Substitutions in an antibody Fv against a DUF2917 domain-containing protein

The target is a DUF2917 domain-containing protein from Deltaproteobacteria bacterium ADurb.Bin510, possibly just one domain of it: MPEIELKRNQVLRLKPGRYQVHSGCLWLTVRGQDLILEAGASCRLKGPVLAQALSATRLSLRPAPGGLRRLSLRVG

The starting binder is an antibody Fv of 230 residues: VH: QVQLQQSGAELARPGASVKLSCKATGYTFTNYNMQWVKQRPGQGMEWIGAIYPGLGVTRYTQKFKGKATLTADKSSSTAFMQLRSLASEDSAVYYCARRGSIEIPSPFAYWGQGTTLTVSS VL: QAVVTQESALTTSPGETVTLTCRSSTGAVTEDNYANWVQEKPDHLFTGLIGGTSDRLPGVPARFSGSLIGDKAALTITGAQTEDEAIYFCALQFGLHRVFGGGTKLTVL

The predicted pose of the binder on its target:
């Protein structure tokens, strides 16, 4: 499971997928909205999103649950 | 139900500072980013920046870095913008605006009534 | 820096369809610019109309619609009414920043 590490103020274009923030904080720009994800939060991105780390941040792309019905977590 | 009540008109001298306020009611203040916008007659509107009141984190348009400081007081559900080193070009109407819910893709869904700032010698 | 350009003024009549446009200096306006439309009426009364290019905000009359037309974002008022006389601003997102157009004064005669 790949982890992504961002330094404070680093900007990254996140691919579609399911993400979990392990530490730090992200400011997402999604569909013209501003959303803040703190440590412990997760979200599903349906399209590419610009993310800015507000502090040193570790996040990972979460795999889809194997062999189970898929459950989507809602952002926000 | 969402209401953004801004502070009253300000008259200031060049070189002074002013602190404008935007009191929010009708929603959970800490959960929604607040935008700040400058409008000068004949000059259109400029996005100054935004604050997330839950954490006090901010984002600014480059032009306004060093000019504007955005803060928030959670206990009073009030966002603030301080403008420093005032000059004539800072004379404008300043608005706060709140984003919509995630289902409403607009950062400018709800607006305050504006605060007029006049900078004169 | 991106410049967002709107018609400075347009005149229409009650019942007519009018389209306001929003152009970017950096190229074609796309869904990634998340065009927003806001209405200003006298005494600084601002109302959000459209976000995300085409999504009407709650309480906005159905005669207001947003779209992309050619290289521009567009706000169309189908069957304009006298109370639609106002200034209309668009805002486009470029990366982390937002840029407003200069506004279009719509006169309904």
């Amino acid at each position: 499971m790949p982890e992504i590490e961002l330094k404070r103020n680093q900007v990254l274009r996140l691919k579609p997928g399911r993400y979990q923030v392990h530490s730090g904080c992200l400011w997402l720009t999604v569909r013209g909205q501003d959303l803040i994800l703190e440590a412990g939060a997760s979200c599903r991105l349906k399209g590419p999103v610009l993310a800015q780390a507000l502090s040193a941040t570790r996040l990972s792309l979460r795999p889809a649950p194997g062999g189970l019905r898929r459950l989507s977590l809602r952002v926000g | 139900q969402v209401q953004l009540q801004q502070s009253g008109a300000e008259l200031a001298r060049p070189g002074a500072s002013v602190k404008l306020s935007c009191k929010a009611t009708g929603y959970t203040f800490t959960n929604y980013n607040m935008q700040w916008v400058k409008q000068r007659p004949g000059q259109g509107m400029e996005w100054i920046g935004a604050i997330y009141p839950g954490l006090g984190v901010t984002r600014y348009t480059q032009k306004f870095k060093g000019k504007a400081t955005l803060t928030a007081d959670k206990s009073s559900s009030t966002a603030f913008m301080q403008l420093r080193s005032l000059a004539s070009e800072d004379s404008a109407v300043y608005y706060c605006a709140r984003r919509g819910s995630i289902e409403i893709p607009s950062p400018f869904a709800y607006w305050g009534q504006g605060t007029t700032l006049t900078v004169s010698s | 820096q991106a410049v967002v350009t709107q018609e400075s003024a347009l005149t229409t009549s009650p019942g007519e369809t009018v389209t306001l446009t929003c152009r970017s200096s950096t190229g074609a306006v796309t869904e990634d610019n998340y065009a927003n439309w806001v209405q200003e009426k006298p005494d600084h009364l601002f109302t959000g109309l459209i976000g995300g290019t085409s999504d009407r905000l709650p309480g906005v009359p159905a005669r207001f619609s947003g779209s992309l037309i050619g290289d521009k974002a567009a706000l169309t008022i189908t069957g304009a009414q006298t109370e639609d006389e106002a200034i209309y601003f668009c805002a486009l997102q470029f990366g982390l920043h937002r840029v407003f157009g200069g506004g279009t004064k719509l006169t309904v005669l």

Binder residues carry H: for the heavy chain or L: for the light chain, and residues without a prefix belong to the target. Numbering runs sequentially along each chain and follows no antibody scheme. All structures and changes in binding described here are computational predictions, with no measurement behind them.

The site combines strands and loops. The target's strands present nonpolar side chains, including Val11, Cys25, Trp27, Ile36 and Leu50, along with polar Thr29, Gln33 and Gln52 and acidic Asp34. Its loops contribute Arg8, Arg31, Gly32, Leu54, Ser55 and the tail from Arg74 to Gly76. In the starting complex, CDR-H2 covers Trp27, Ile36 and Leu54, CDR-H3 runs along Gln33, and the light chain reaches Arg31, Gly32, Asp34, Val11 and Leu50. Each variant is made from and compared with the reference, meaning the best design so far.

1. H:Y52F with H:R59H ranks worse than the starting design. In the reference, H:Tyr52 rests against Ile36, while H:Arg59 lies on Trp27, hydrogen bonds to Thr29 and Gln52, and forms a salt bridge with Asp34. The variant cannot be placed reliably on the target, so its contacts are unknown. Histidine is shorter than arginine and usually neutral, which makes loss of that polar network a plausible cause, but the effects of the two CDR-H2 substitutions cannot be separated.

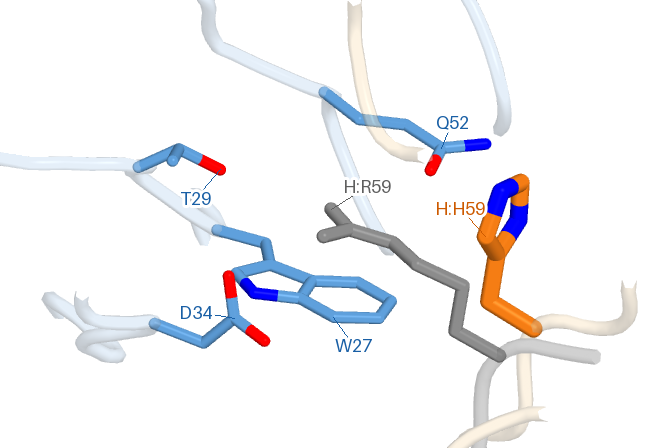
H:R59H, with the old side chain in gray, the new one in orange, and target residues Trp27, Thr29, Asp34 and Gln52 in blue. Here and below, any dashes link polar atoms that lie close in one sampled model; the text follows the consensus of the predictions, so the two can differ.

2. On its own, H:Y52H also ranks worse. The tyrosine ring that meets Ile36 gives way to a smaller, more polar imidazole, and no dependable structure of the complex emerges. Histidine may cover this nonpolar spot less well in the starting background, though there are no new contacts to check that against.

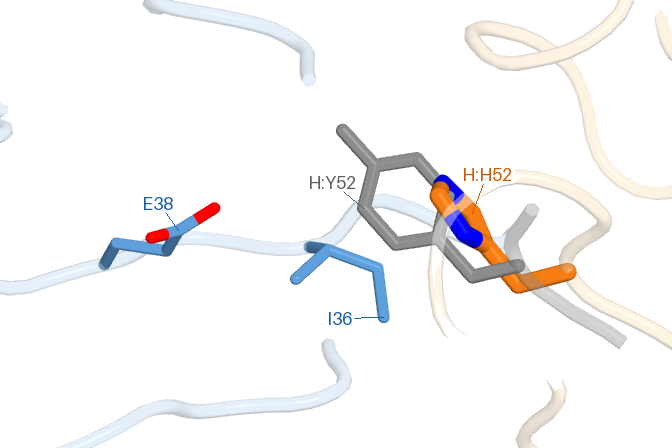
H:Y52H beside target residues Ile36 and Glu38.

3. Pairing H:R99A with H:G100L in CDR-H3 gives a worse ranking, so the starting design remains the reference. There, H:Arg99 touches Gln33 and hydrogen bonds to the backbone of Asp34, and the backbone of H:Gly100 bonds to Gln33. How the variant sits is uncertain. Alanine cannot supply the arginine's hydrogen bond, and leucine adds bulk while restricting a backbone that glycine leaves flexible, so either could be responsible.

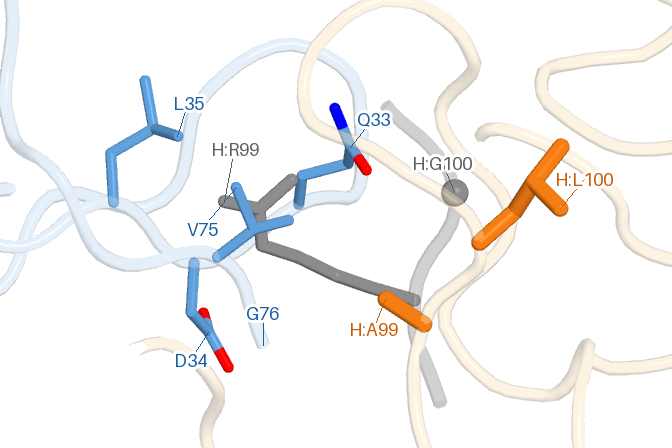
H:R99A and H:G100L with target residues Gln33, Asp34, Leu35, Val75 and Gly76.

4. H:N33I ranks better and becomes the reference. At this CDR-H1 position, asparagine contacts only Asp34, whereas isoleucine keeps that contact and also reaches Trp27 and Ile36. A branched hydrocarbon side chain probably suits these two nonpolar neighbors better than an amide does. CDR-H2 gains as well: H:Tyr52 now hydrogen bonds to Glu38, and both it and H:Leu55 settle against Leu54.

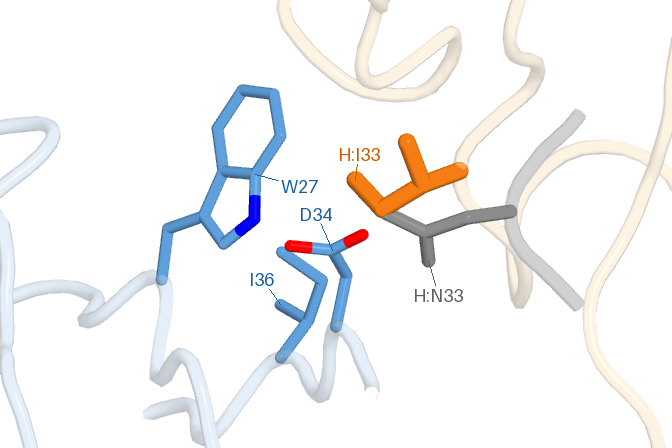
H:N33I with target residues Trp27, Asp34 and Ile36.

5. The combination of H:Y52H and H:R99G ranks better, and both substitutions are carried forward. H:His52 keeps the tyrosine's contacts with Ile36 and Leu54 but gives up Trp27 and the hydrogen bond to Glu38. H:Gly99 makes no consistent contact, where arginine touches Gln33 and Leu35 and bonds to the Asp34 backbone. The backbone bond from H:Ile104 to Gln33 goes too. In exchange, Arg8 bonds to the backbone of H:Leu55 and meets H:Val57, and H:Leu55's loop is not alone in gaining, since L:Leu96 picks up Val11. The Fv may be shifting toward Arg8 as CDR-H3 loosens. Because H:Y52H alone ranks worse in the starting design, its effect may depend on H:Ile33 or H:Gly99, or the glycine may simply outweigh its cost.

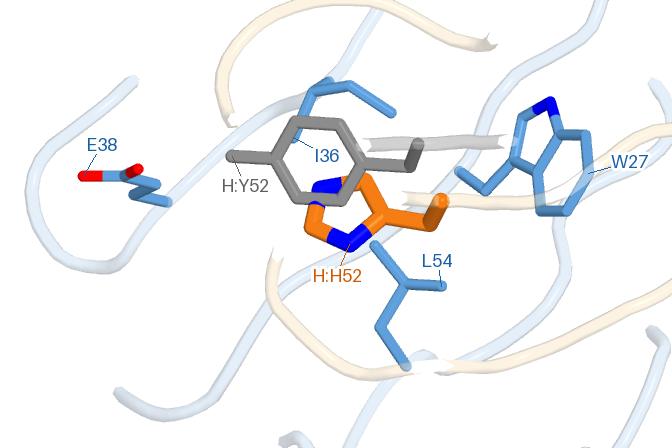
H:Y52H with target residues Trp27, Ile36, Glu38 and Leu54.

6. L:G95E leaves the ranking about the same and is not kept. The CDR-L3 glycine only grazes Leu50, and glutamate makes fuller contact with it, while H:Pro107 loses its contact with Gly32. The position evidently has room for a side chain, but a charged one beside a leucine seems to offer little net benefit.

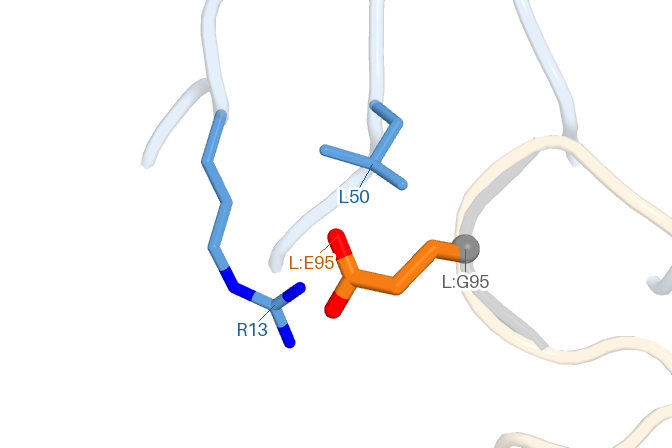
L:G95E near target residues Arg13 and Leu50.

7. With L:Y34I, the design ranks worse. Tyrosine and isoleucine at this CDR-L1 position both lie against Arg31 and Gly32, so the contact partners do not explain the drop. One possibility is that a flat aromatic ring covers an arginine side chain and an exposed glycine backbone better than a shorter, branched group can.

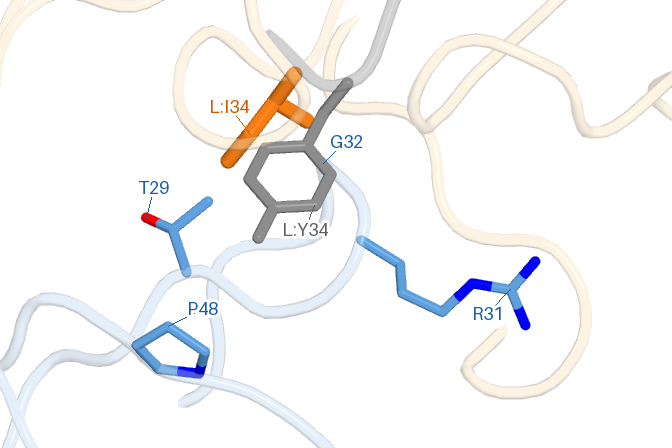
L:Y34I with target residues Thr29, Arg31, Gly32 and Pro48.

8. H:R59V together with H:G100Y ranks far worse. In the reference, H:Arg59 lies on Trp27 and hydrogen bonds to Thr29 and Gln52, while H:Gly100 just brushes Gln33. The variant has no trustworthy binding geometry. A valine side chain cannot make those hydrogen bonds, and tyrosine may crowd CDR-H3. Both positions also figure in earlier pairs that rank worse, but neither is changed alone, so the blame cannot be divided.

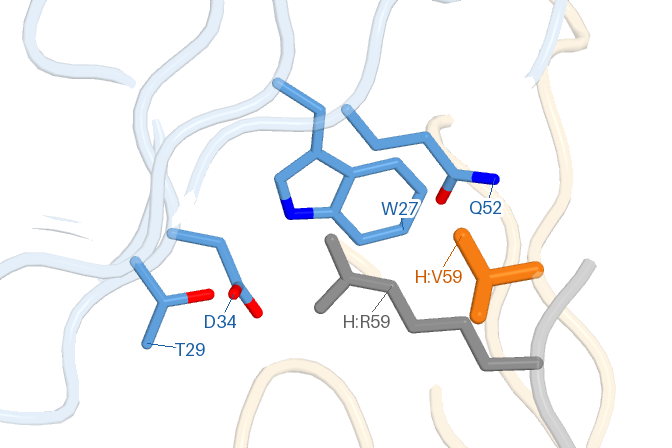
H:R59V with target residues Trp27, Thr29, Asp34 and Gln52.

9. Introducing two tyrosines, H:A50Y and L:R98Y, makes the ranking far worse. Small H:Ala50 sits directly against Trp27, and L:Arg98 forms a salt bridge with Asp34 and a hydrogen bond to the Gly32 backbone. Neither tyrosine can be located with confidence. The first may be too large for the space beside Trp27, and the second removes a positive partner for Asp34; either or both could account for the result.

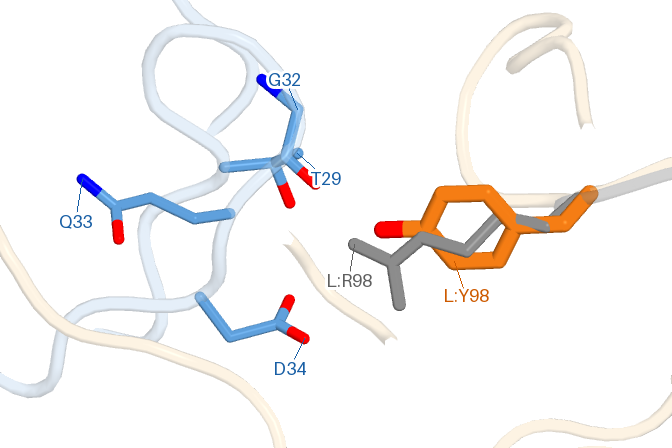
L:R98Y, overlaid on the reference pose, with target residues Thr29, Gly32, Gln33 and Asp34.

10. The variant carrying H:I33Y and H:P107L ranks far worse. H:Tyr33 touches Trp27, Asp34 and Ile36 just as isoleucine does, and in CDR-H3, H:Leu107 inherits the proline's contact with Gly32. The visible loss is elsewhere, in the hydrogen bond from H:Arg59 to Thr29. A larger ring might disturb the fit around Trp27, or replacing proline might reshape its loop. Keeping the same neighbors clearly does not guarantee the same predicted binding.

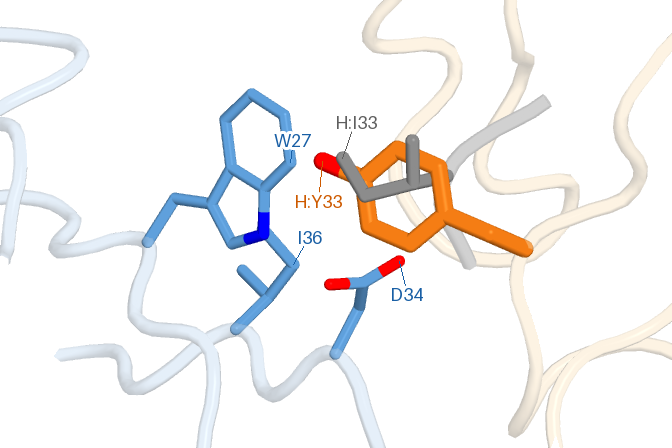
H:I33Y with target residues Trp27, Asp34 and Ile36.

11. H:I102V ranks about level with the reference, which stays as it is. Valine preserves this CDR-H3 residue's contact with Leu35 and adds one with Leu73. Both side chains are branched and nonpolar, and this spot appears indifferent to the small difference in size.

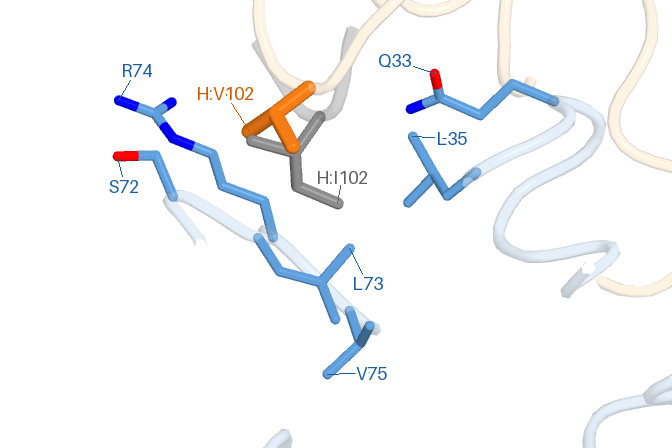
H:I102V with target residues Gln33, Leu35, Ser72, Leu73, Arg74 and Val75.

12. Combining H:I33K with H:L55F yields a design that ranks far worse. In the reference, H:Ile33 meets Trp27, Asp34 and Ile36, and H:Leu55 touches Cys25 and Leu54 while its backbone bonds to Arg8. The variant's placement is too uncertain to read contacts from. Lysine could in principle pair with Asp34, but it would also put a charge against Trp27 and Ile36, where shedding water is costly. That is a reasonable suspect, although this pair alone cannot establish it.

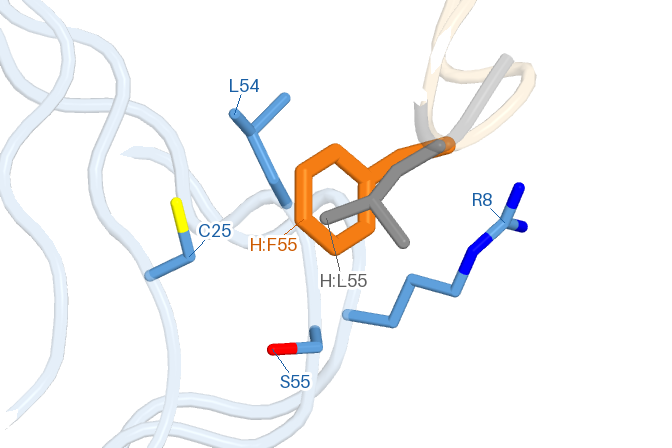
H:L55F with target residues Arg8, Cys25, Leu54 and Ser55.

13. H:H52Y plus H:I102P ranks worse. The restored tyrosine keeps Ile36 and Leu54 and recovers its hydrogen bond to Glu38, and proline still touches Leu35. However, Arg8 loses both its bond to the H:Leu55 backbone and its contact with H:Val57. This suggests that engaging Arg8 is worth more than bonding to Glu38, though a proline constraining CDR-H3 could also contribute.

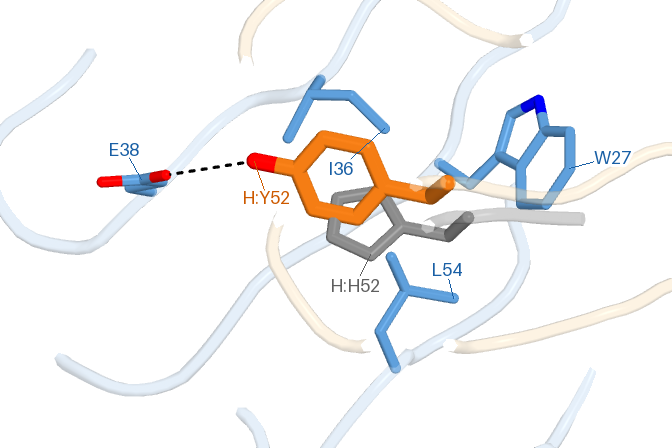
H:H52Y with target residues Trp27, Ile36, Glu38 and Leu54.

14. The single substitution H:I33F ranks far worse. Isoleucine fits among Trp27, Asp34 and Ile36, whereas phenylalanine leaves the complex without a reliable arrangement. Here the position is isolated, and hydrophobicity by itself is not enough. The likely requirement is a compact nonpolar shape, which also fits the poorer rankings with asparagine and with the pairs containing tyrosine or lysine.

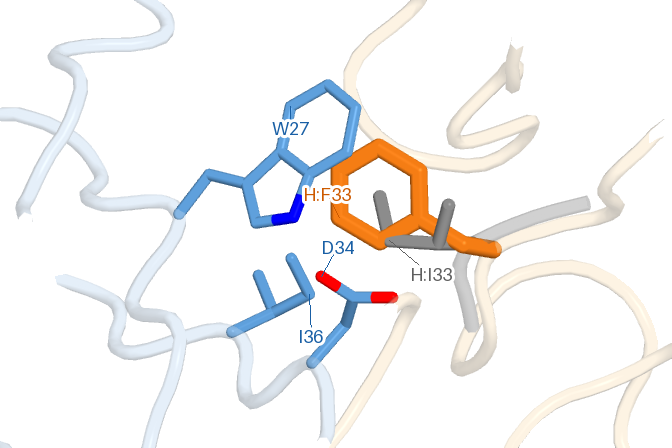
H:I33F, overlaid on the reference pose, with target residues Trp27, Asp34 and Ile36.

15. Made alone, H:L55F ranks better and gives the new reference. Phenylalanine retains the backbone bond to Arg8 and the contacts with Cys25 and Leu54, and extends to Ser55. Its broad ring probably covers this patch more completely than leucine does. CDR-H1 also engages the target's tail, with H:Asn31 against Arg74 and both H:Tyr32 and H:Ile33 against Gly76, while H:Pro107 leaves Gly32. The result points to H:I33K as the likely liability in variant 12, where it would have masked a useful substitution.

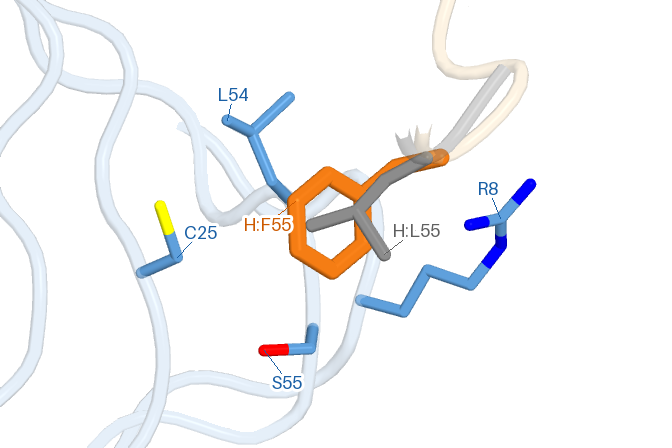
H:L55F beside target residues Arg8, Cys25, Leu54 and Ser55.

16. H:F55V ranks far worse, so phenylalanine stays. Valine keeps the backbone bond to Arg8 and still touches Leu54, but no longer reaches Cys25 or Ser55. The CDR-H1 contacts with Arg74 and Gly76 disappear as well. Across valine, leucine and phenylalanine, coverage of this patch grows with size, which suggests that side-chain reach matters here even when the backbone bond survives.

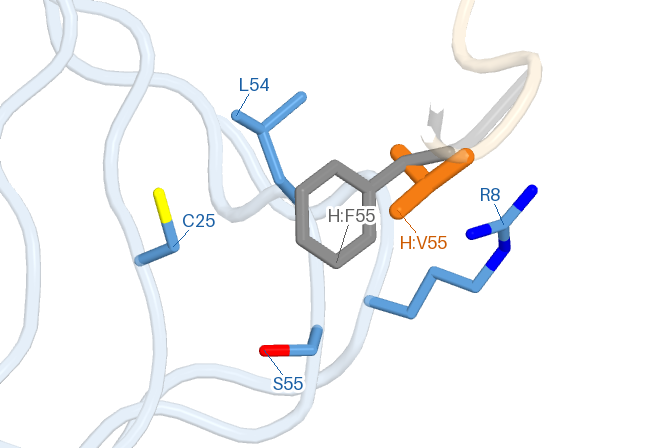
H:F55V with target residues Arg8, Cys25, Leu54 and Ser55.

The best design overall is variant 15, which carries H:N33I, H:Y52H, H:L55F and H:R99G. It ranks far better than the starting design, and its interface is predicted with confidence.

Its sequence is: VH: QVQLQQSGAELARPGASVKLSCKATGYTFTNYIMQWVKQRPGQGMEWIGAIHPGFGVTRYTQKFKGKATLTADKSSSTAFMQLRSLASEDSAVYYCARGGSIEIPSPFAYWGQGTTLTVSS VL: QAVVTQESALTTSPGETVTLTCRSSTGAVTEDNYANWVQEKPDHLFTGLIGGTSDRLPGVPARFSGSLIGDKAALTITGAQTEDEAIYFCALQFGLHRVFGGGTKLTVL

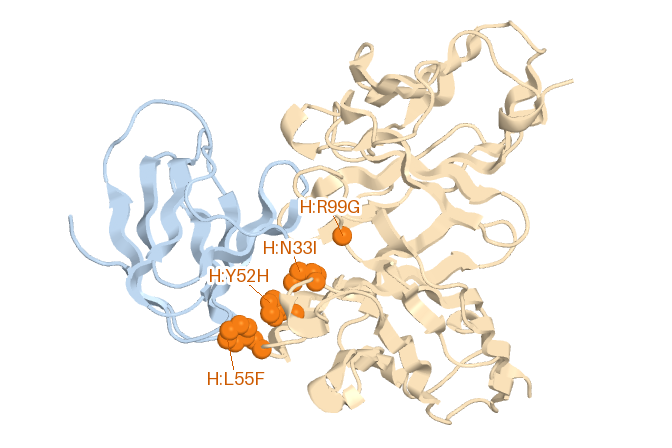
The whole final complex, with the target in pale blue, the binder in pale orange and the side chains that differ from the start as orange spheres.

Against this target, the predictions favor well-fitted nonpolar cover over Trp27, Ile36, Cys25 and Leu54. The clearest evidence is for compact, branched H:Ile33 beside Trp27 and Ile36, and for broad, aromatic H:Phe55 over Cys25, Leu54 and Ser55. H:Ala50, H:His52 and H:Val57 complete that surface, with the histidine supported only in the company of H:Ile33 and H:Gly99. On the light chain, L:Tyr34 is preferred to isoleucine against Arg31 and Gly32, and L:Leu96 covers Val11 and Leu50.

The favored design also keeps two arginines paired with Asp34. H:Arg59 additionally bonds to Thr29, Gln52 and the Trp27 backbone, and L:Arg98 to the Gly32 backbone. Every variant replacing either ranks worse or far worse, although each includes a second substitution. The predictions argue against an aromatic ring, and probably a lysine, in place of H:Ile33, and against a short side chain in place of H:Phe55. More tentatively, they discourage bulk at H:Ala50 and H:Gly100. Added contacts from L:G95E or H:I102V make little difference to predicted binding, so the priority is the fit of CDR-H1 and CDR-H2 with the polar network around Asp34 left intact.